Researcher: The target is the pyridoxamine 5'-phosphate oxidase-related, FMN-binding protein from Saccharopolyspora erythraea: MDKVTRILADSRYLLLTTFRRNGKPVPTPVWVVGDGGSLAVWSDAESGKVKRIRREPGVELAPCDALGNPRGEPVRGRATVLDPFELERVQRLLTRKYGLAGRAYLAANRLRRDRPEMVAVSITVGG

The starting minibinder is: MEEEREERRRRIRRIFDRVLSDFLSLFAPLVRERYGGDEERLKRAKEKVRKLARRLEALIENNPGSIFDEDSLKSRFRQYQFDKVEEILK

The two are predicted to dock like this:
């Protein structure tokens, strides 16, 4: 794992910037975990960020605070929505990092009436 | 300038009110399931969620580069609250 990826993986929040069709950036702070030489996050399958990633996998990455204030220069990355069989593995990685908070998020998601599908997203630093 | 800032503040508040209401509807069943319907714990947890929501709203209002996309704010809000879940449930 390179140094940039390690710094991002160790951050409490990753500022994940995805792009609209017109090129407008949409920065979103997300939970993040190291996954081998890459990063992993989870998201609702129907979220705007996932739709944008499926269209345009190029993203920008920075560590950030809870508000999304970046804590360093953004770097380029590539985001890929993972196959559904990877979801449980990524959920385990994230709950190990975020403890009760991660477990509560998953439990709340299971109790939602609409029961949105969740996806895992893999992010590689670099261009 | 001051009118633009006040309009921005009001728009952010409306978004947070919607997100807070939606979050509490999600959160209450979780507390009831985990803690056997302890209504006093639920009441305290809801109040802490409300306090944290206003704190996050204020922090975003004071950040001149704040994002006003509702999907981003909703994601930020949920993660902020769940990141504080141990505090909320004490």
């Amino acid at each position: 794992m390179d140094k940039v990826t390690r710094i991002l993986a160790d951050s409490r929040y990753l500022l994940l910037t995805t792009f609209r069709r017109n090129g407008k950036p949409v920065p979103t702070p997300v939970w993040v975990v190291g996954d081998g030489g890459s990063l992993a996050v989870w998201s609702d399958a129907e979220s705007g960020k996932v739709k944008r990633i499926r269209r345009e996998p190029g993203v920008e990455l920075a560590p950030c605070d809870a508000l999304g204030n970046p804590r360093g220069e953004p770097v380029r990355g590539r985001a890929t929505v993972l196959d559904p069989f990877e979801l449980e593995r990524v959920q385990r990685l994230l709950t190990r990092k975020y403890g009760l908070a991660g477990r509560a998020y998953l439990a709340a998601n299971r109790l939602r009436r609409d029961r949105p599908e969740m996806v895992a997203v893999s992010i590689t630093v670099g261009g | 300038m001051e009118e633009e800032r006040e309009e921005r503040r009001r728009r952010i508040r409306r978004i947070f009110d919607r997100v807070l209401s939606d979050f509490l509807s999600l959160f209450a069943p979780l507390v009831r399931e985990r803690y056997g319907g302890d209504e006093e714990r639920l009441k305290r947890a809801k109040e802490k969620v409300r306090k944290l929501a206003r704190r996050l709203e204020a922090l975003i209002e004071n950040n001149p580069g704040s994002i006003f996309d509702e999907d981003s704010l909703k994601s930020r809000f949920r993660q902020y609250q769940f990141d504080k879940v141990e505090e909320i449930l004490k």

Modeller: All structures and binding effects discussed here are computed predictions rather than measurements.

Researcher: How does F16V+R78D in the binder fare?

Modeller: It ranks lower than the starting design, with no reliable placement on the target. F16, in helix 1, has no lasting target contact. R78, in helix 3, forms a salt bridge with target D44, though it lies near the positive target R112. Aspartate could repel D44, while shrinking F16 could disturb the binder's fold.

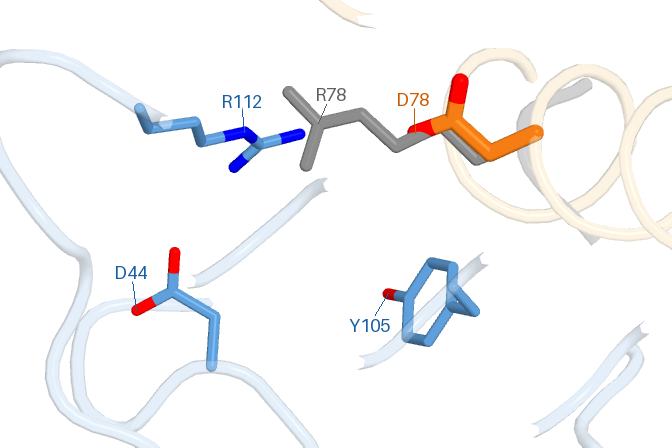
R78D, with the old side chain gray, the new one orange, and target D44, Y105 and R112 blue. Here and below, any dashes link polar atoms that lie close in one sampled model; the description keeps to bonds found in a majority of the models.

Researcher: What about Q79N+Y80F+V85A, all in helix 3?

Modeller: This candidate also ranks lower, and its docking is uncertain. Q79 hydrogen-bonds to the target backbone at P29 and W31, which a shorter asparagine may not reach. Y80 only grazes target A66, while V85 rests against target L100 and A104, where alanine offers less nonpolar surface.

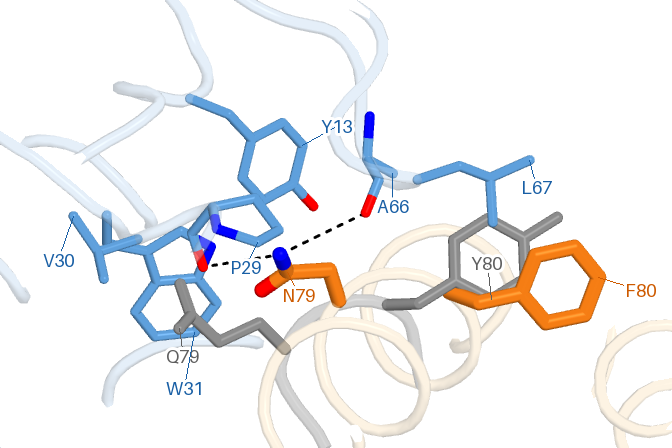
Q79N+Y80F with target Y13, P29, V30, W31, A66 and L67.

Researcher: And F82G alone, in the same helix?

Modeller: It is predicted to impair binding severely, leaving no convincing complex. The F82 ring sits among target W31, A104, Y105 and A108. Glycine probably empties that hydrophobic site and may loosen the helix too.

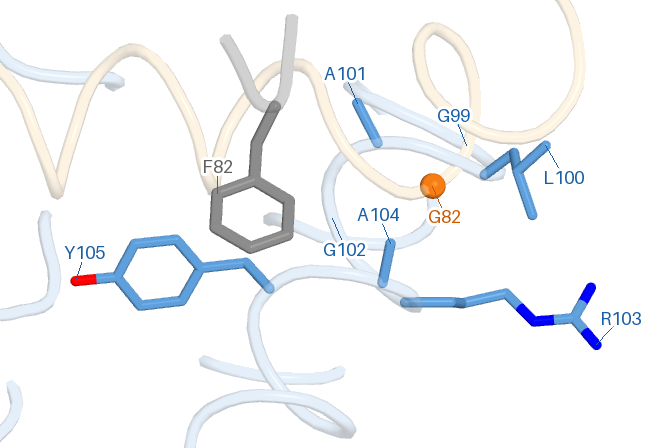
F82G overlaid on the starting pose, with target residues G99 to Y105.

Researcher: What does P29F+D69Y+R76L do?

Modeller: It ranks far lower, without a dependable pose. In the starting design, binder P29 in helix 1 brushes target L111, and loop residue D69 pairs with target R20. R76, in helix 3, touches target P29 and hydrogen-bonds to the backbone of target L67. Losing the D69 charge pair could matter, but the effects cannot be separated.

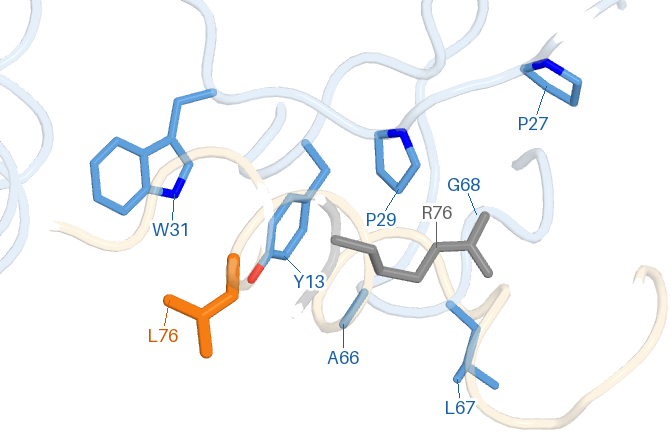
R76L overlaid on the starting pose, with target residues including P29, A66 and L67.

Researcher: How about M1S+S72A+E86A?

Modeller: Predicted binding is greatly impaired, and no clear pose emerges. The terminal M1 has no stable target partner. In helix 3, S72 hydrogen-bonds to the target's T28 and P27 backbone, and E86 leans on target L100. Alanine trims both side chains, but which change matters is unresolved.

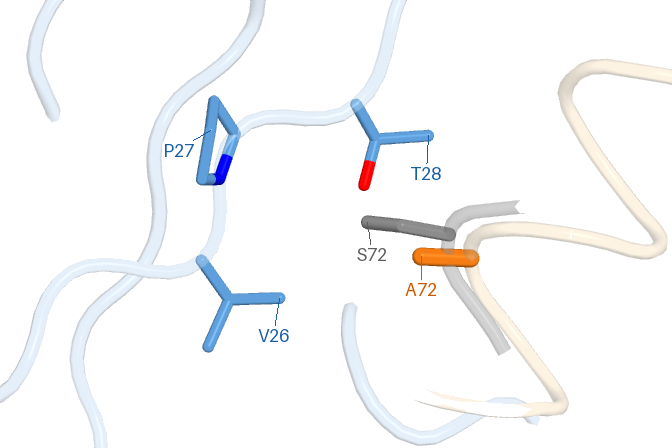
S72A with target V26, P27 and T28.

Researcher: What happens with L26T+V85I?

Modeller: It ranks higher and becomes the current lead. In helix 1, L26 meets target A108 and R112, whereas T26 meets L111 and R112. The larger I85 keeps target L100 and trades A104 for A101, perhaps fitting that nonpolar patch better. Elsewhere, binder D83 gains contact with target W31, while S72 loses its bond to target P27 and R78 its bridge to target D44. Neither mutation can take sole credit.

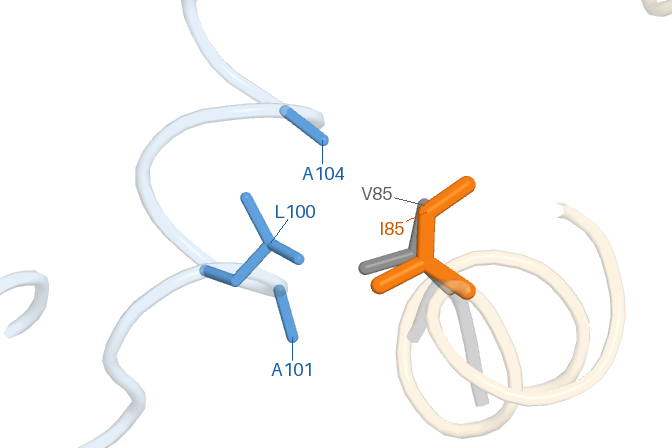
V85I with target L100, A101 and A104.

Researcher: On that lead, what does L30I+L56I+R76Y give?

Modeller: A lower rank. L30, in helix 1, covers target A107, A108 and L111, but I30 reaches only A108. Position 56, in helix 2, loses a faint touch on target L67. Y76 spreads over target P29, A66 and L67, moving the backbone hydrogen bond from L67 to A66. Despite added contacts, target W31 loses its packing with F82 and its hydrogen bond with D83, which may outweigh the gains.

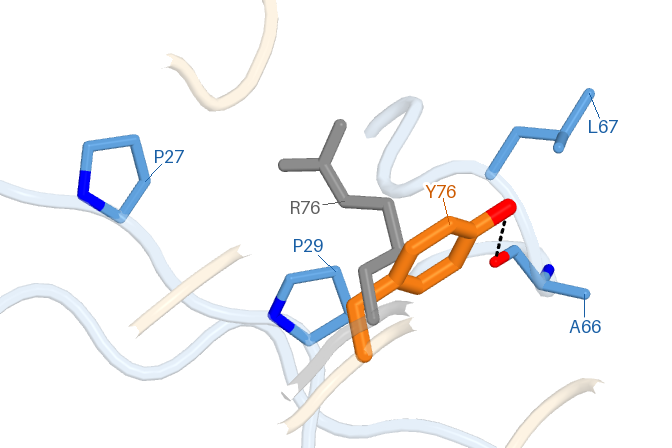
R76Y with target P27, P29, A66 and L67.

Researcher: And R14E+S72A?

Modeller: It ranks about level with the current lead, which stays. Position 14, in helix 1, has no persistent target contact either way. A72 gives up the hydrogen bond to target T28, so that bond seems dispensable in this lead.

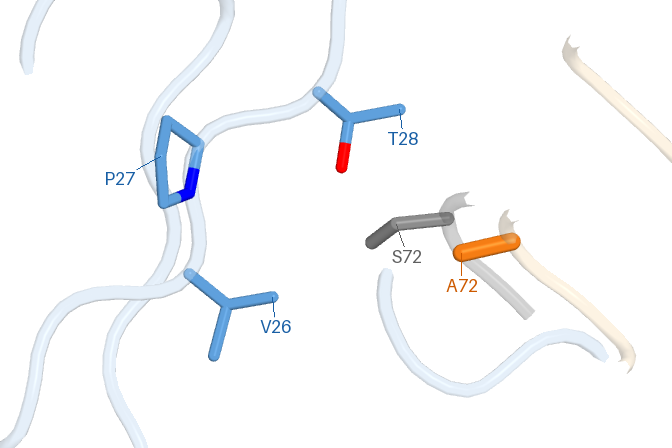
S72A beside target V26, P27 and T28.

Researcher: What comes of D69G+Y80A?

Modeller: The candidate ranks far lower and cannot be placed reliably. In the current lead, D69 only skims target R20, and Y80 target A66, so the contacts don't explain such a drop. A floppier loop or poorer packing within the binder might.

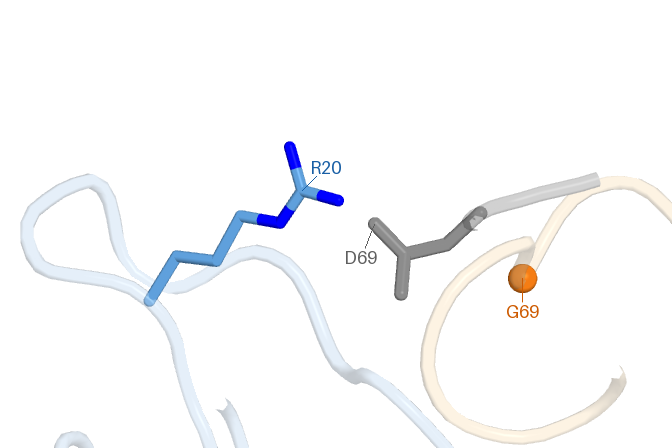
D69G overlaid on the current lead's pose, with target R20.

Researcher: What about L59M, in helix 2?

Modeller: Predicted binding is essentially unchanged, and leucine stays. Both side chains lie against target L67, which appears content with either hydrophobic partner.

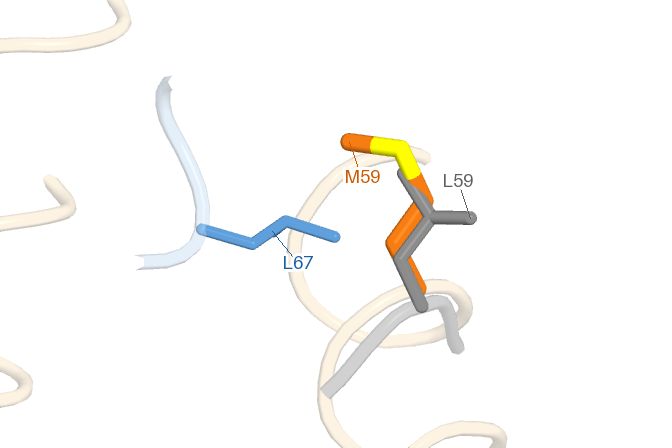
L59M with target L67.

Researcher: How does K74D+I85V compare?

Modeller: It ranks far lower, with no trustworthy pose. I85 touches target L100 and A101, and valine is smaller, although the starting design docks with it. K74 has no steady target partner, so aspartate may act indirectly, by destabilizing helix 3 or shifting its charge.

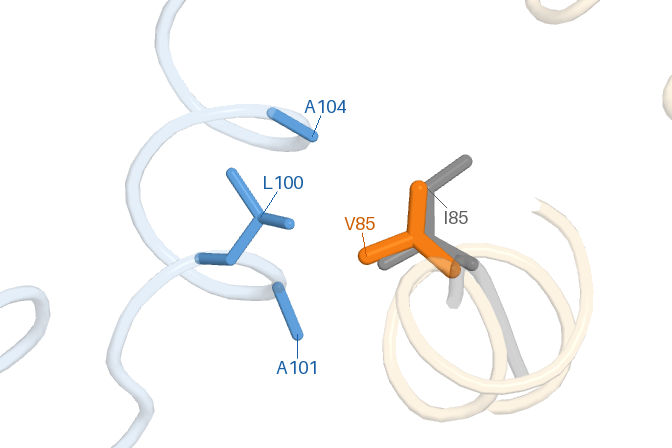
I85V with target L100, A101 and A104.

Researcher: And S75E, in helix 3?

Modeller: It is predicted to impair binding. S75 lightly touches target T28 and K49, and E75 forms a salt bridge with K49. That gain doesn't explain the result; perhaps fitting a longer, charged side chain there costs more than the bridge returns.

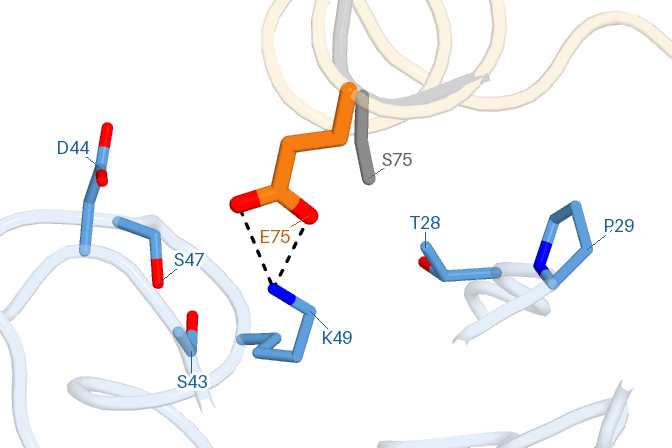
S75E with target residues including T28, D44 and K49.

Researcher: What does R76I do?

Modeller: It ranks far higher and joins L26T+V85I in the current lead. Isoleucine gives up the hydrogen bond to the backbone of target L67 but stays against target P29. Binder I67 now reaches that proline too, and S72 regains its bond to target P27 and settles against T28. Packing is lost between D83 and target Y13, and between I85 and target A101. A compact hydrophobic side chain probably suits the proline ring and lets neighbouring residues seat better.

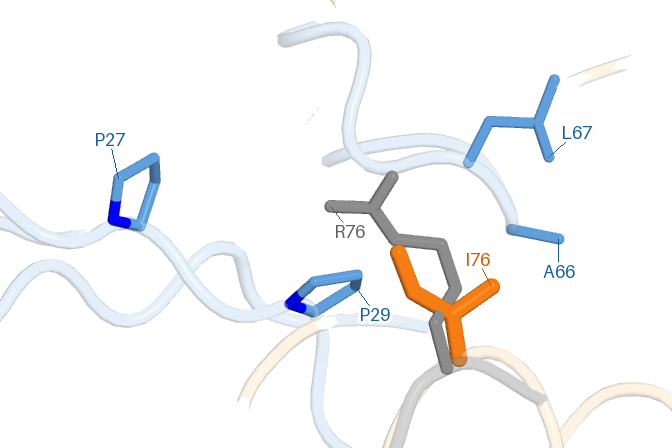
R76I with target P27, P29, A66 and L67.

Researcher: How does Q79T+E86P fare?

Modeller: It ranks lower. T79 touches target Y13 and W31 but lacks glutamine's bonds to the target backbone at P29 and W31. P86 loses contact with target L100, and proline may distort the helix. Binder D83 also loses its hold on target W31, so the damage may spread beyond the mutated sites.

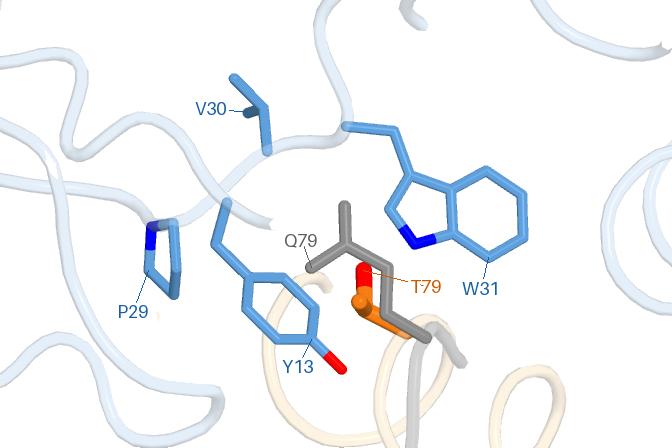
Q79T with target Y13, P29, V30 and W31.

Researcher: And Q79W+F82V?

Modeller: Predicted binding is badly impaired, with no credible docking. Tryptophan is probably too bulky for glutamine's place against target V30 and W31, and unlikely to reproduce its hydrogen bonds. Valine would fill less of the F82 site between target W31 and Y105. Either could account for the drop.

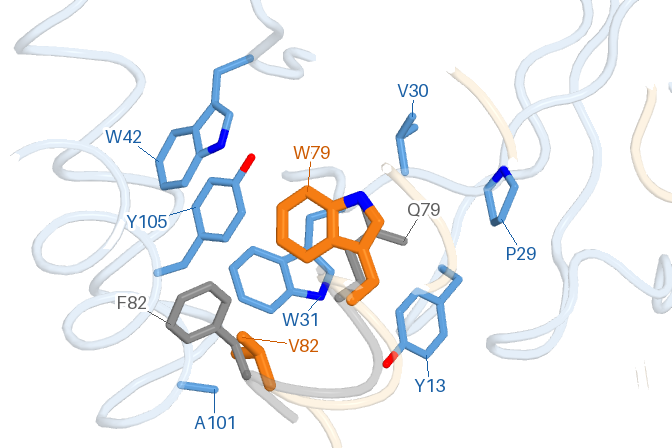
Q79W+F82V with target residues including P29, V30, W31 and Y105.

Researcher: What about S72T?

Modeller: This one ranks lower. Threonine keeps the backbone bond to target P27 but loses serine's interactions with target T28. Binder L59, I67 and D69 also part from target L67, P29 and V26, respectively. Since alanine is tolerated in an earlier lead, crowding by the extra methyl seems a likelier cause than the missing bond alone.

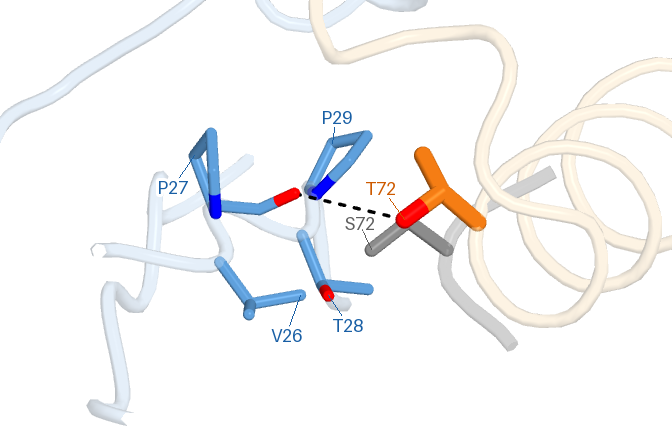
S72T with target V26, P27, T28 and P29.

Researcher: What happens with S25D+P29R+S75T?

Modeller: It is predicted to improve binding and becomes the current lead. In helix 1, D25 forms a salt bridge with target R113, where serine has no regular partner. R29 turns proline's glancing touch on target L111 into packing and a backbone hydrogen bond, though it approaches the like-charged R113. T75 rests on target T28, replacing the bond S75 makes to the backbone of target P29 in the previous lead. In the binder's loop, F68 gains contact with target P27 and D69 a bridge to target R52, while I67 leaves target P29. The credit belongs to the combination.

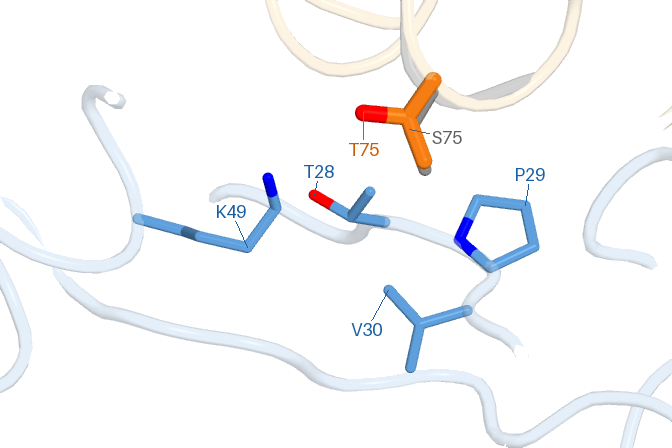
S75T with target T28, P29, V30 and K49.

Researcher: Which design is best overall?

Modeller: The one carrying S25D+L26T+P29R+S75T+R76I+V85I, which ranks far higher than the start and has a confidently predicted interface: MEEEREERRRRIRRIFDRVLSDFLDTFARLVRERYGGDEERLKRAKEKVRKLARRLEALIENNPGSIFDEDSLKTIFRQYQFDKIEEILK

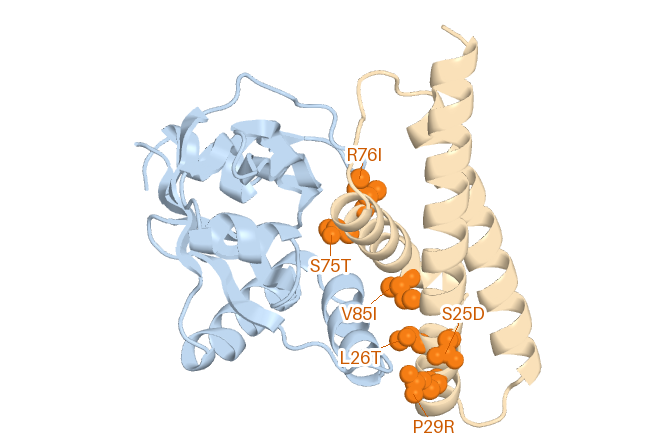
The final complex, with the target pale blue, the binder pale orange, and side chains that differ from the start as orange spheres.

Researcher: What does this target want from a binder?

Modeller: The predictions favor an interface carried by helix 3. It offers an aromatic F82 between target W31 and Y105, Q79 to reach the target backbone, and an acidic D83 for target R12, Y13 and W31. They also favor a small residue at 72 and a compact hydrophobic one at 76, where isoleucine gives the clearest single gain.

Around that core, binder L30, L59 and I85 cover nonpolar target patches, while D25 and D69 meet target arginines. T26, I85, D25, R29 and T75 are supported only in combinations.

The predictions argue against removing the F82 ring, enlarging S72 to threonine or putting glutamate at 75, and less directly against replacing Q79 or D69. They appear to favor a good overall fit above an added salt bridge or hydrogen bond.